# Redesigning an antibody Fv against a bacterial cytotoxin

The surface that this antibody Fv covers on its target, a bacterial cytotoxin, includes a helix near the N terminus, neighbouring strands with exposed aromatic rings, and a highly charged C-terminal helix and tail. All structures and effects on binding described here come from computational prediction, not from experiment.

Target sequence: MAVYRPDIPPHVAQLIRHFPPELKRSVKQAVRSLSSNPFSGEPLLRELAGLWKYKVRRFRLIYEVDRKARLIRIFAIGHRREVYEELADRLRDARRRE

Starting Fv: VH: EVQLLESGGGLVQPGGSLRLSCAASGFTGNVYPNAWVRQAPGKGLEWVSRITLSGSTTHYADSVKGRFTISRDNSKNTLYLQMNSLRAEDTAVYYCAGHDRVSEKSLSNLFLIDREHWGQGTLVTVSS VL: DIQMTQSPSSLSASVGDRVTITCRASQSIDFDLAWYQQKPGKAPKLLIYKAVLLQTGVPSRFSGSGSGTEFSLTISGLQPDDFATYYCQQKLGGKWTFGQGTKVEIK

This is the structural model for those sequences.
């Protein structure tokens, strides 16, 4: 069986809870689709390698696939350009400190 | 206690220059200054400039573009604002702001909180 | 450029009141909006980020709502410490523009 469970952090869940009804439904449908096929998204490259994106209207779900645990870890939802720039910047900083 | 300290403000004539500094120091060096915001006396907040952590990308308000230059020295964890061709309308308290640094070992923490830290500001007065 | 318009410019209220401040963006900023509180002579303090998320240490009587172009900050049960000026800020693009501010005064 290839069904994956979504892991949605409290702050992401709180954000989704405040979405307009149509967007909330689209996000829930996207999460269901990813649970059945977590590789239907697009892999991210370079600094963001290991993460994936999935289109939800003009937004992107940013997630990780844990094949061993059969989990989809949702990290963020936001506008495509600014989400990537923010993630890359923070990840570079974290790697420099380690 | 304040984790960010601005310095370099003062009185300057129109057309003059000043360089502001913002240091993040001590055991609280887990803060990364990245933006300047100003407030003219009795007025609201005005965003001035920001810089990426690497220093590779900068953005400016139209009111200061071409006259101000933001930069950072990551070896000193210090943010700078070089202000040239100063005008009376640049008179303000200048705040620096920054955010918490995060650990690579916990990717989920990248999105748990987006804490911001602010200095107490430094006054720049541009007057003849 | 994205313009941020707050309303009202000022309001008078009593302790215990429920107050709502609104902020409108000239174009969609999705959820990339922050709310700040500022008291005279002090630096601004972050209250709400991503339009709806409460910053750690901020009392639960503060709440944010909205997305796209229309946003609100609500204070339920106004306290003496809440008389201040409030600003919204958009953080979608390269420029992080503020609204003009809303002063909340004691009635």
């Amino acid at each position: 069986m290839a069904v994956y469970r979504p892991d949605i952090p409290p702050h992401v869940a709180q954000l989704i809870r405040h979405f307009p009804p149509e967007l909330k439904r689209s996000v829930k449908q996207a999460v269901r689709s990813l649970s059945s096929n977590p590789f239907s998204g697009e892999p991210l490259l370079r600094e963001l390698a290991g993460l994936w994106k999935y289109k939800v209207r003009r937004f992107r779900l940013i997630y990780e696939v844990d094949r061993k645990a059969r989990l989809i870890r949702i990290f963020a939802i936001g506008h495509r350009r600014e989400v990537y720039e923010e993630l890359a910047d923070r990840l570079r900083d974290a790697r420099r400190r380690e | 206690e304040v984790q960010l300290l601005e310095s370099g403000g003062g009185l300057v004539q129109p057309g003059g220059s000043l360089r502001l500094s913002c240091a993040a120091s001590g055991f609280t060096g887990n803060v990364y200054p990245n933006a300047w915001v100003r407030q003219a006396p009795g007025k609201g907040l005005e965003w001035v400039s920001r810089i990426t952590l690497s220093g590779s990308t900068t953005h400016y308000a139209d009111s200061v573009k071409g006259r101000f230059t933001i930069s950072r020295d990551n070896s000193k964890n210090t943010l700078y604002l070089q202000m040239n061709s100063l005008r009376a309308e640049d008179t303000a308290v200048y705040y620096c702001a920054g955010h918490d640094r995060v650990s690579e070992k916990s990717l989920s923490n990248l999105f748990l909180i987006d804490r911001e830290h602010w200095g107490q500001g430094t006054l720049v007065t541009v007057s003849s | 450029d994205i313009q941020m318009t707050q309303s009202p410019s000022s309001l008078s209220a009593s302790v215990g009141d429920r107050v709502t401040i609104t902020c409108r963006a000239s174009q969609s900023i999705d959820f990339d909006l922050a709310w700040y509180q500022q008291k005279p002579g002090k630096a601004p303090k972050l209250l709400i980020y991503k339009a709806v998320l409460l910053q750690t240490g901020v009392p639960s009587r503060f709440s944010g709502s909205g997305s796209g172009t229309e946003f609100s900050l609500t204070i339920s049960g106004l306290q003496p410490d809440d008389f201040a000026t409030y600003y919204c800020q958009q953080k979608l693009g390269g420029k992080w523009t503020f609204g003009q501010g809303t002063k909340v005064e004691i009635k």

The prefixes H: and L: mark the binder's heavy and light chains, and residues without a prefix belong to the target. Numbering runs sequentially along each chain. Each mutant is built on and compared with the current lead, initially the starting Fv.

## H:p.Arg50Asp, H:p.Ser103Tyr, H:p.Glu104Arg and L:p.Val52Thr

This mutant is a far poorer predicted binder and is discarded. In the current lead, H:Glu104 in CDR-H3 rests against Ala94, while L:Val52 in CDR-L2 meets Leu15 and His18 and makes a backbone hydrogen bond with Gln14. H:Arg50 and H:Ser103 only graze the target. The charge reversals, added bulk or new hydroxyl near Leu15 could each be responsible, but the mutant cannot be placed reliably on the target.

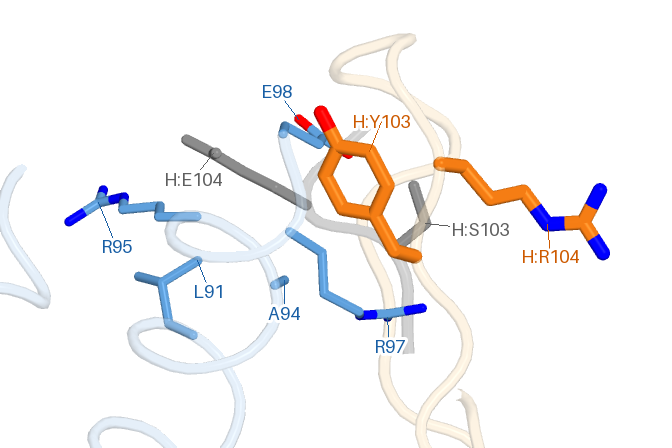
H:p.Ser103Tyr and H:p.Glu104Arg are overlaid on the current lead's pose near Ala94, Arg95 and Arg97, with old side chains gray, new ones orange and target residues blue. Each close-up shows one of several predicted models, with close polar atoms joined by dashes; the discussion ignores those that don't recur across predictions.

## H:p.Asp114Glu, L:p.Phe31Met and L:p.Val52Thr

Predicted binding is much weaker, and the current lead stands. H:Asp114 in CDR-H3 forms a salt bridge with Arg90, and L:Phe31 in CDR-L1 lies against Leu15 and Phe19. Glutamate lengthens the acid, methionine removes the ring, and threonine replaces a valine methyl with a hydroxyl. No dependable complex emerges, suggesting that even conservative substitutions can together spoil a fit.

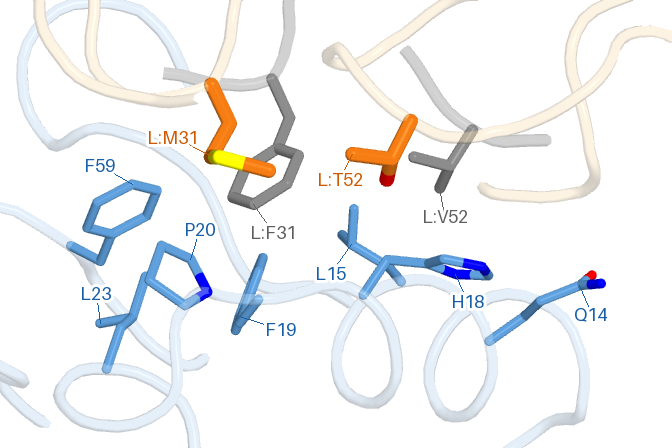
L:p.Phe31Met and L:p.Val52Thr are shown with Gln14, Leu15, His18 and Phe19.

## H:p.Arg101Leu, H:p.Glu104Asp, L:p.Lys50Phe and L:p.Gly93Tyr

These substitutions are predicted to destabilize the complex severely and are dropped. Leucine cannot reproduce the salt bridge from H:Arg101 in CDR-H3 to Asp93, and aspartate has less reach toward Ala94. The light chain acquires large rings where it only brushes Leu15 and Glu82. With the mutant's position uncertain, the cause remains open.

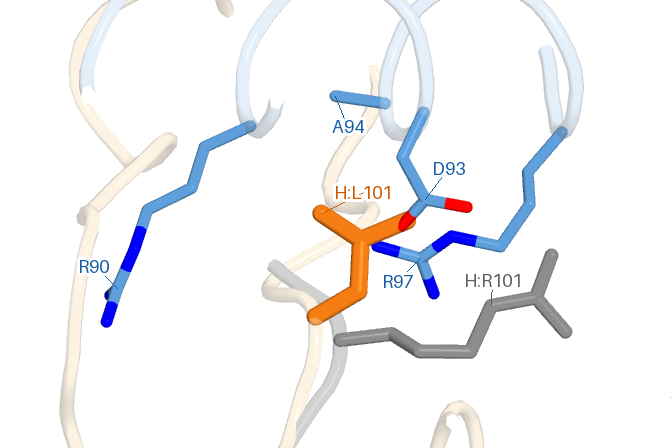
H:p.Arg101Leu is overlaid on the current lead's pose beside Arg90, Asp93, Ala94 and Arg97.

## H:p.Ser54Ile, H:p.Ile113Val, L:p.Leu53Phe and L:p.Leu92Pro

The modelled interaction gets much weaker, so the current lead is unchanged. L:Leu53 in CDR-L2 sits against His11 and Gln14, whereas the other replaced residues make marginal contact. Phenylalanine may crowd that helix, or proline may distort CDR-L3, but there is no trustworthy arrangement in which to check either idea.

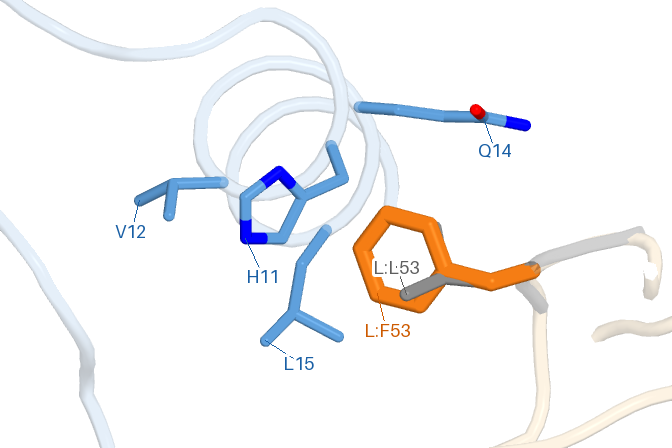
L:p.Leu53Phe is overlaid on the current lead's pose near His11, Gln14 and Leu15.

## H:p.Leu107Val, H:p.Asp114His and L:p.Asp30Leu

This combination is predicted to weaken binding and is set aside. H:Val107 keeps leucine's contact with Phe75 and adds Leu91. However, H:His114 loses the salt bridge to Arg90, and L:Leu30 loses the one to Arg58, although it touches Phe59 and His79. The added packing apparently fails to repay the lost charge pairs.

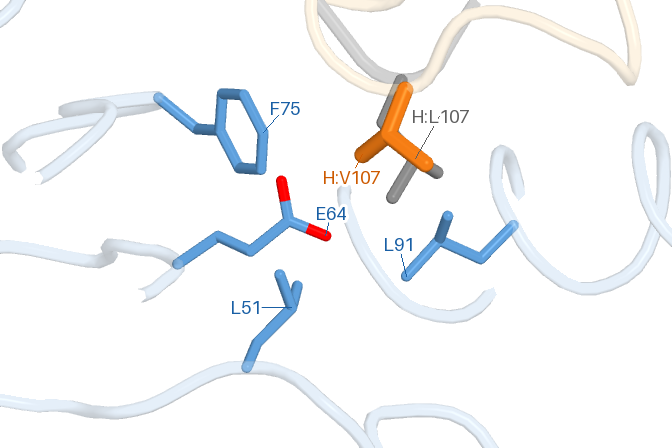
H:p.Leu107Val is shown with Leu51, Glu64, Phe75 and Leu91.

## H:p.Tyr32Arg, H:p.Glu104Leu and H:p.Asn109Glu

Predicted binding is stronger, and this mutant becomes the current lead. Where tyrosine only skims Asp93, H:Arg32 in CDR-H1 forms salt bridges with Asp93 and Glu98, despite the like charge of nearby Arg96. H:Leu104 extends its position's contact from Ala94 to Arg95 as well, while H:Glu109 scarcely reaches Arg90.

Elsewhere, H:Arg101 gains hydrogen bonds to the backbone of Asp93 and Ala94 and escapes the charge of Arg97, although H:Phe111 loses its hydrogen bond with His11 and its contact with Phe75. A better charge match with the target's C terminus is a plausible explanation, but no substitution can be credited alone.

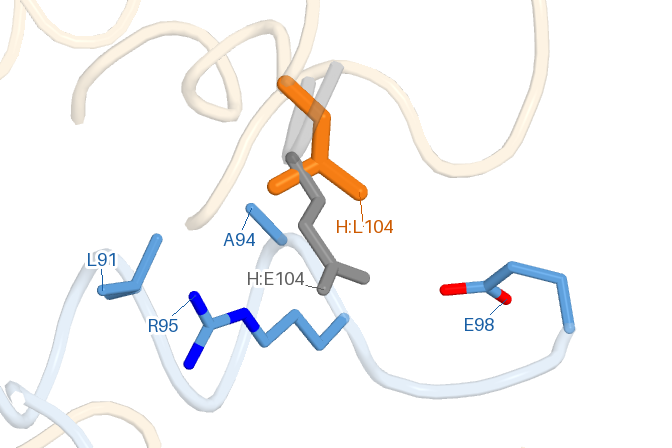
H:p.Glu104Leu is shown with Leu91, Ala94, Arg95 and Glu98.

## H:p.Ser108Asn, H:p.Leu112Gln, L:p.Tyr49Ile and L:p.Leu92Phe

Together these substitutions are predicted to stabilize the complex, and all pass into the current lead. H:Gln112 in CDR-H3 stays against His11 and adds a hydrogen bond, something a leucine side chain cannot offer. In CDR-L3, L:Phe92 exchanges leucine's contact with Glu82 for Arg80, and arginine often pairs well with an aromatic ring. H:Asn108 has less contact with Phe75 than serine does, and framework position L:49 has no persistent target partner in either form. The His11 and Arg80 interactions may therefore underlie the gain, though neither is tested separately.

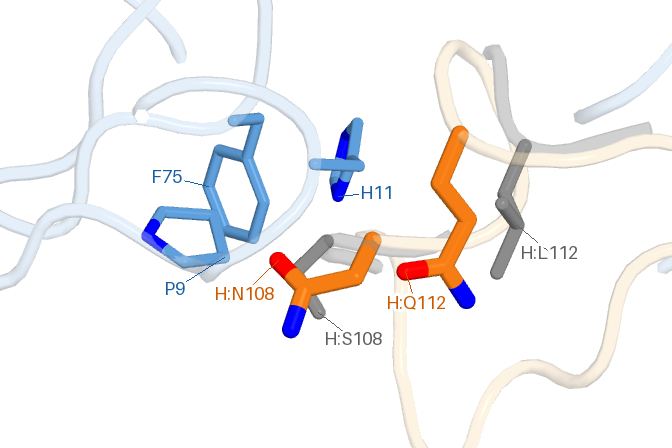
H:p.Ser108Asn and H:p.Leu112Gln are shown with Pro9, His11 and Phe75.

## H:p.Phe111Ile, H:p.Asp114Val and L:p.Lys50Glu

The result is a much poorer predicted binder, which is not kept. In the current lead, H:Phe111 spans Ala76 on a strand and Leu87 on the C-terminal helix. Isoleucine offers less surface there, valine cannot replace the H:Asp114 salt bridge to Arg90, and L:Glu50 reverses a charge near Leu15. These are only possible causes, since the new geometry is unresolved.

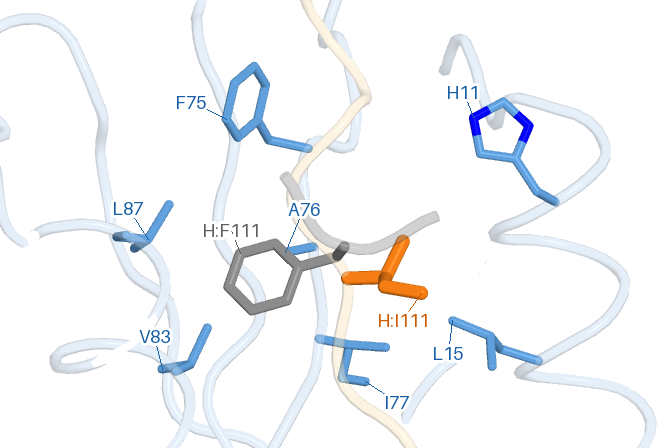
H:p.Phe111Ile is shown with His11, Phe75, Ala76 and Leu87.

## H:p.Thr52Ile, H:p.Leu53Ile and H:p.Leu104Val

Predicted binding is essentially unchanged, and the current lead stays. In CDR-H2, H:Ile52 turns a glancing contact with Asp89 into packing across Glu85, Glu86 and Asp89, and neighbouring H:Arg50 gains a salt bridge to Glu86. H:Ile53 retains the backbone hydrogen bond with Asp89 but no longer packs against it, and H:Val104 still covers Ala94 and Arg95. The contacts do not explain why the broader interface brings no benefit.

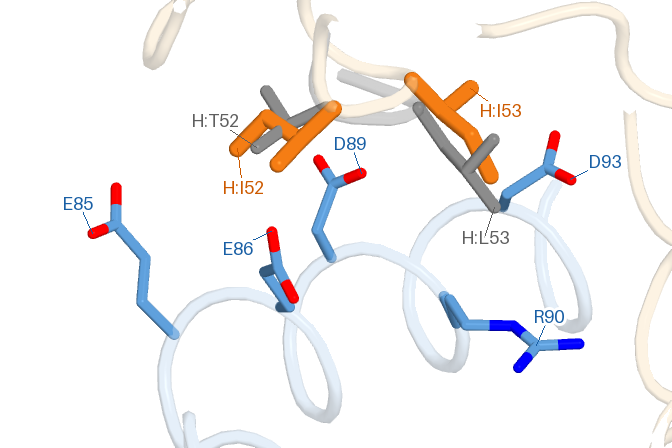
H:p.Leu53Ile and H:p.Thr52Ile are shown with Glu85, Glu86, Asp89, Arg90 and Asp93.

## H:p.Arg32Tyr, H:p.Val102Glu, H:p.Asn108Phe and L:p.Leu53Trp

This set is predicted to weaken binding greatly and is rejected. Restoring tyrosine removes the charge that pairs with Asp93 and Glu98, and glutamate puts an acid where H:Val102 nestles against Arg90 and Ala94. Bulky rings also arrive near Phe75 and Gln14. Lost pairing and crowding may both contribute, but the mutant has no convincing placement.

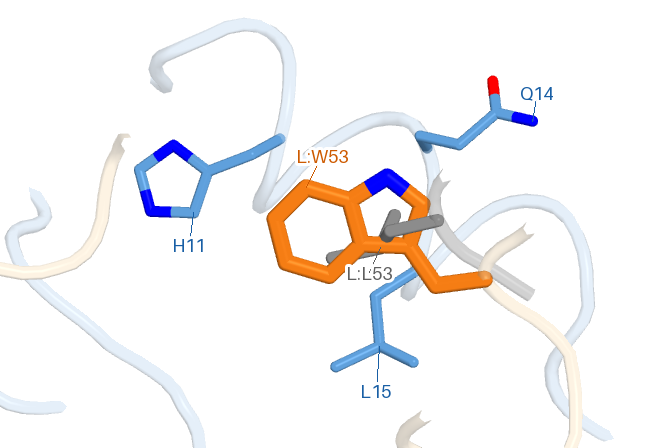
L:p.Leu53Trp is shown with His11, Gln14 and Leu15.

## H:p.Arg32His, H:p.Val102Leu, H:p.Asn108Asp and L:p.Phe31Leu

The modelled interaction gets weaker, leaving the current lead in place. H:His32, shorter than arginine and mostly neutral, offers a hydrogen bond to Asp93 instead of salt bridges. H:Arg101 also loses its hydrogen bond to the Asp93 backbone and again approaches Arg97. H:Leu102 stays on Arg90, H:Asp108 remains marginal, and L:Leu31 keeps Leu15 and Phe19 but trades Phe59 for His18. A looser network around Asp93 may account for part of the decline.

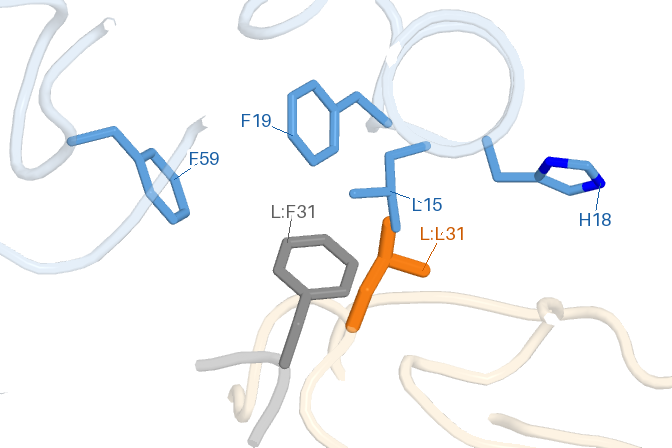
L:p.Phe31Leu is shown with Leu15, His18, Phe19 and Phe59.

## H:p.Ser54Ala, H:p.Phe111Gln, L:p.Asp30Arg and L:p.Leu53Glu

Predicted binding is far weaker, and nothing is carried forward. Glutamine brings a polar amide to the nonpolar site at Ala76 and Leu87, while L:Arg30 would confront Arg58 with a like charge. L:Glu53 adds an acid beside Gln14. The H:Ser54 hydrogen bond with Asp89 involves backbone, so alanine might preserve it, but the mutant's contacts cannot be assigned reliably.

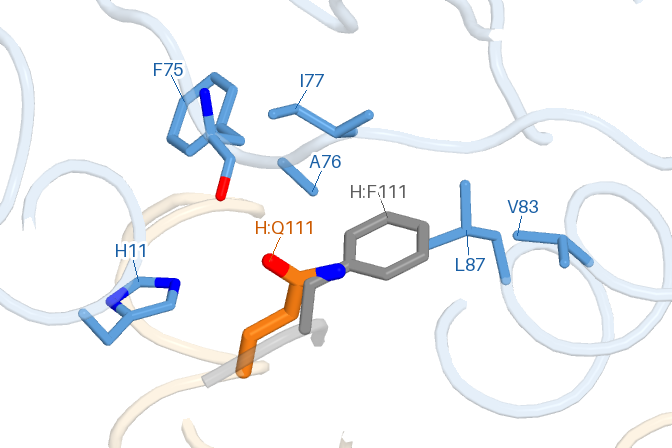
H:p.Phe111Gln is overlaid on the current lead's pose near Phe75, Ala76 and Leu87.

## H:p.Arg32His, H:p.Phe111Ile and L:p.Phe92Tyr

These substitutions are predicted to destabilize the complex greatly and are discarded. H:His32 again replaces salt bridges with a hydrogen bond to Asp93, and H:Arg101 again loses its hold on that residue's backbone. H:Ile111 keeps Leu87 but shifts from Ala76 to Phe75, while L:Tyr92 moves from Arg80 to His79. Disturbing the charged network and the nonpolar site together may explain the size of the loss.

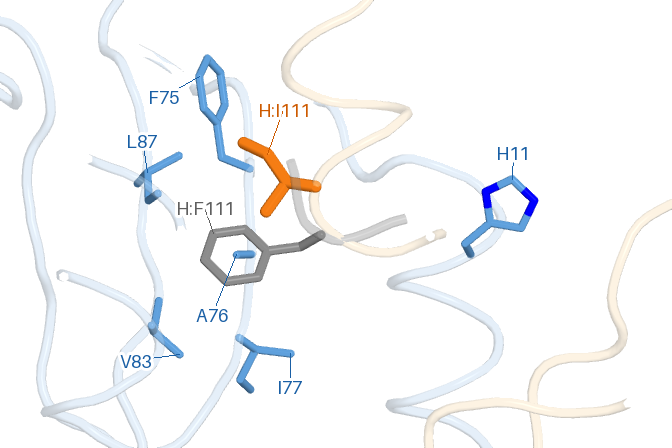
H:p.Phe111Ile is shown with Phe75, Ala76, Ile77, Val83 and Leu87.

## H:p.Leu53Ala, H:p.Leu104Glu and H:p.Leu110Tyr

This mutant is a far poorer predicted binder than the current lead, which is retained. H:Ala53 preserves the backbone hydrogen bond with Asp89 but loses leucine's packing against Asp89 and Arg90. H:Tyr110 keeps Leu87 and exchanges Leu91 for Arg90. H:Glu104 gives up Ala94 while gaining a salt bridge to Arg95. That charge pair seems to be inadequate compensation for the lost nonpolar contact.

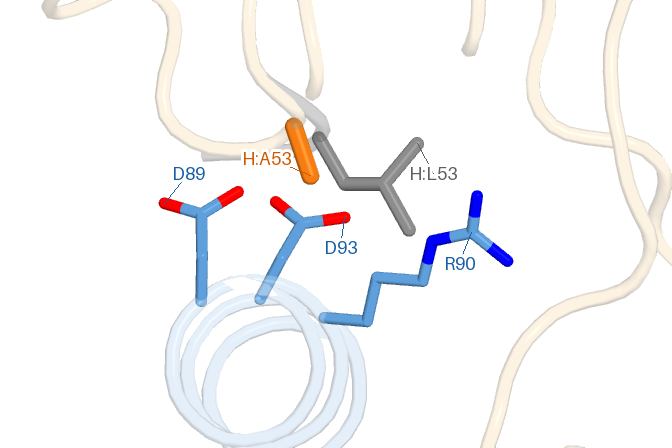
H:p.Leu53Ala is shown with Asp89, Arg90 and Asp93.

## H:p.Arg32Lys, H:p.Arg101Glu and L:p.Asp30His

Predicted binding is weaker, so the mutant is dropped. H:Lys32 pairs with Asp93 but not Glu98, and H:Glu101 abandons the Asp93 salt bridge and backbone hydrogen bonds to pair with Arg97. L:His30 keeps a hydrogen bond to His79 but loses the Arg58 salt bridge. Arginine's broad guanidinium group, able to engage several acceptors at once, may be hard to replace near Asp93.

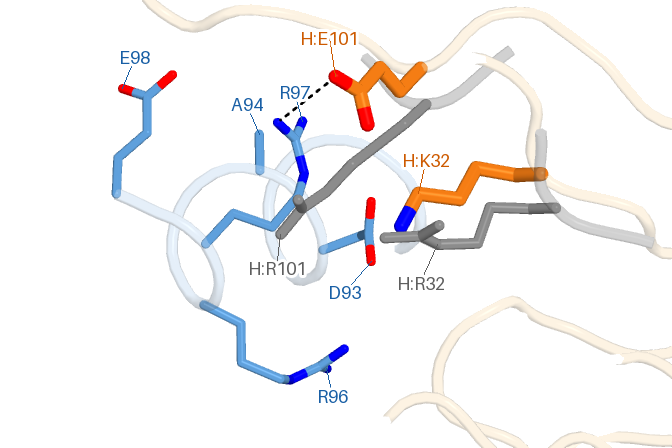
H:p.Arg101Glu and H:p.Arg32Lys are shown with Asp93, Arg96, Arg97 and Glu98.

## H:p.Val102Leu, H:p.Gln112Glu and L:p.Phe92Tyr

The modelled interaction stays about as strong, and the current lead is kept. H:Leu102 remains on Arg90 and swaps Ala94 for Leu91, H:Glu112 loses steady contact with His11, and L:Tyr92 leaves Arg80 for His79. Either the earlier His11 and Arg80 interactions are dispensable, or the new packing offsets their loss.

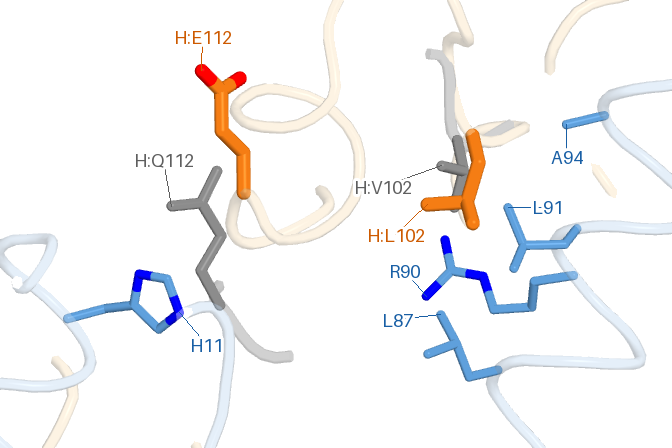
H:p.Val102Leu and H:p.Gln112Glu are shown with His11, Arg90, Leu91 and Ala94.

## H:p.Val102Leu, H:p.Leu104Gln and L:p.Asp30Tyr

This mutant is a comparable predicted binder and does not displace the current lead. H:Leu102 retains Arg90 but not Ala94, while H:Gln104 preserves packing with Ala94 and Arg95 and hydrogen bonds to their backbone. L:Tyr30 replaces the Arg58 salt bridge with a hydrogen bond and lays its ring against Phe59 and His79. A neutral polar partner may thus suffice for Arg58.

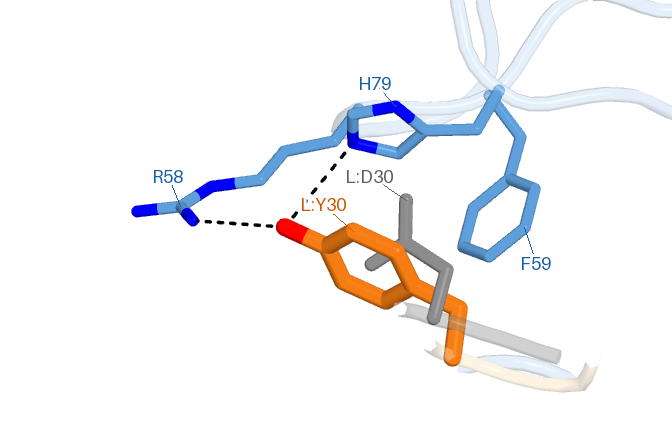
L:p.Asp30Tyr is shown with Arg58, Phe59 and His79.

## The resulting design

The best design combines H:p.Tyr32Arg, H:p.Glu104Leu, H:p.Ser108Asn, H:p.Asn109Glu, H:p.Leu112Gln, L:p.Tyr49Ile and L:p.Leu92Phe. It is a far better predicted binder than the starting Fv, and its interface is modelled with moderate confidence.

Final Fv: VH: EVQLLESGGGLVQPGGSLRLSCAASGFTGNVRPNAWVRQAPGKGLEWVSRITLSGSTTHYADSVKGRFTISRDNSKNTLYLQMNSLRAEDTAVYYCAGHDRVSLKSLNELFQIDREHWGQGTLVTVSS VL: DIQMTQSPSSLSASVGDRVTITCRASQSIDFDLAWYQQKPGKAPKLLIIKAVLLQTGVPSRFSGSGSGTEFSLTISGLQPDDFATYYCQQKFGGKWTFGQGTKVEIK

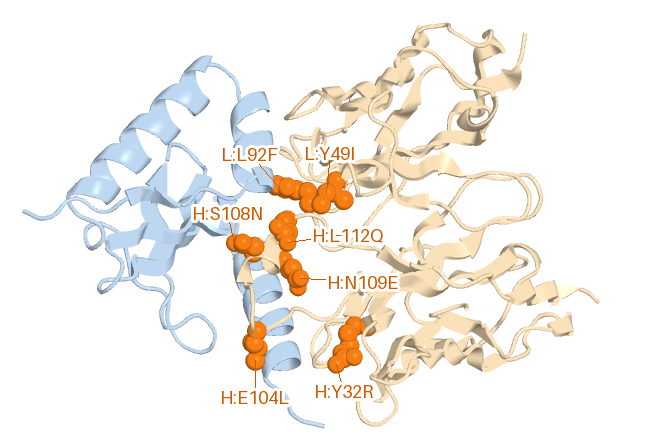
The whole final complex has the target in pale blue, the binder in pale orange and side chains that differ from the start as orange spheres.

## What this target wants from a binder

Because every mutant carries several substitutions, preferences at single positions are inferences. Along the C-terminal helix and tail, the predictions favor arginines at H:32 and H:101 around Asp93, and aspartate at H:114 opposite Arg90. They also favor nonpolar bulk, with leucines at H:53 and H:110 and phenylalanine at H:111 against Ala76 and Leu87. H:104 appears to suit uncharged leucine, valine or glutamine, and H:102 accepts valine or leucine.

On the light chain, the predictions favor L:Phe31, L:Val52 and L:Leu53 along the surface from Gln14 to Phe19, and a side chain at L:30 that can bond with Arg58, such as aspartate or tyrosine. They argue against replacing the H:111 ring, putting aromatics at L:53, disrupting the charge pairs at Arg90 and Asp93, or sacrificing nonpolar packing for a new salt bridge.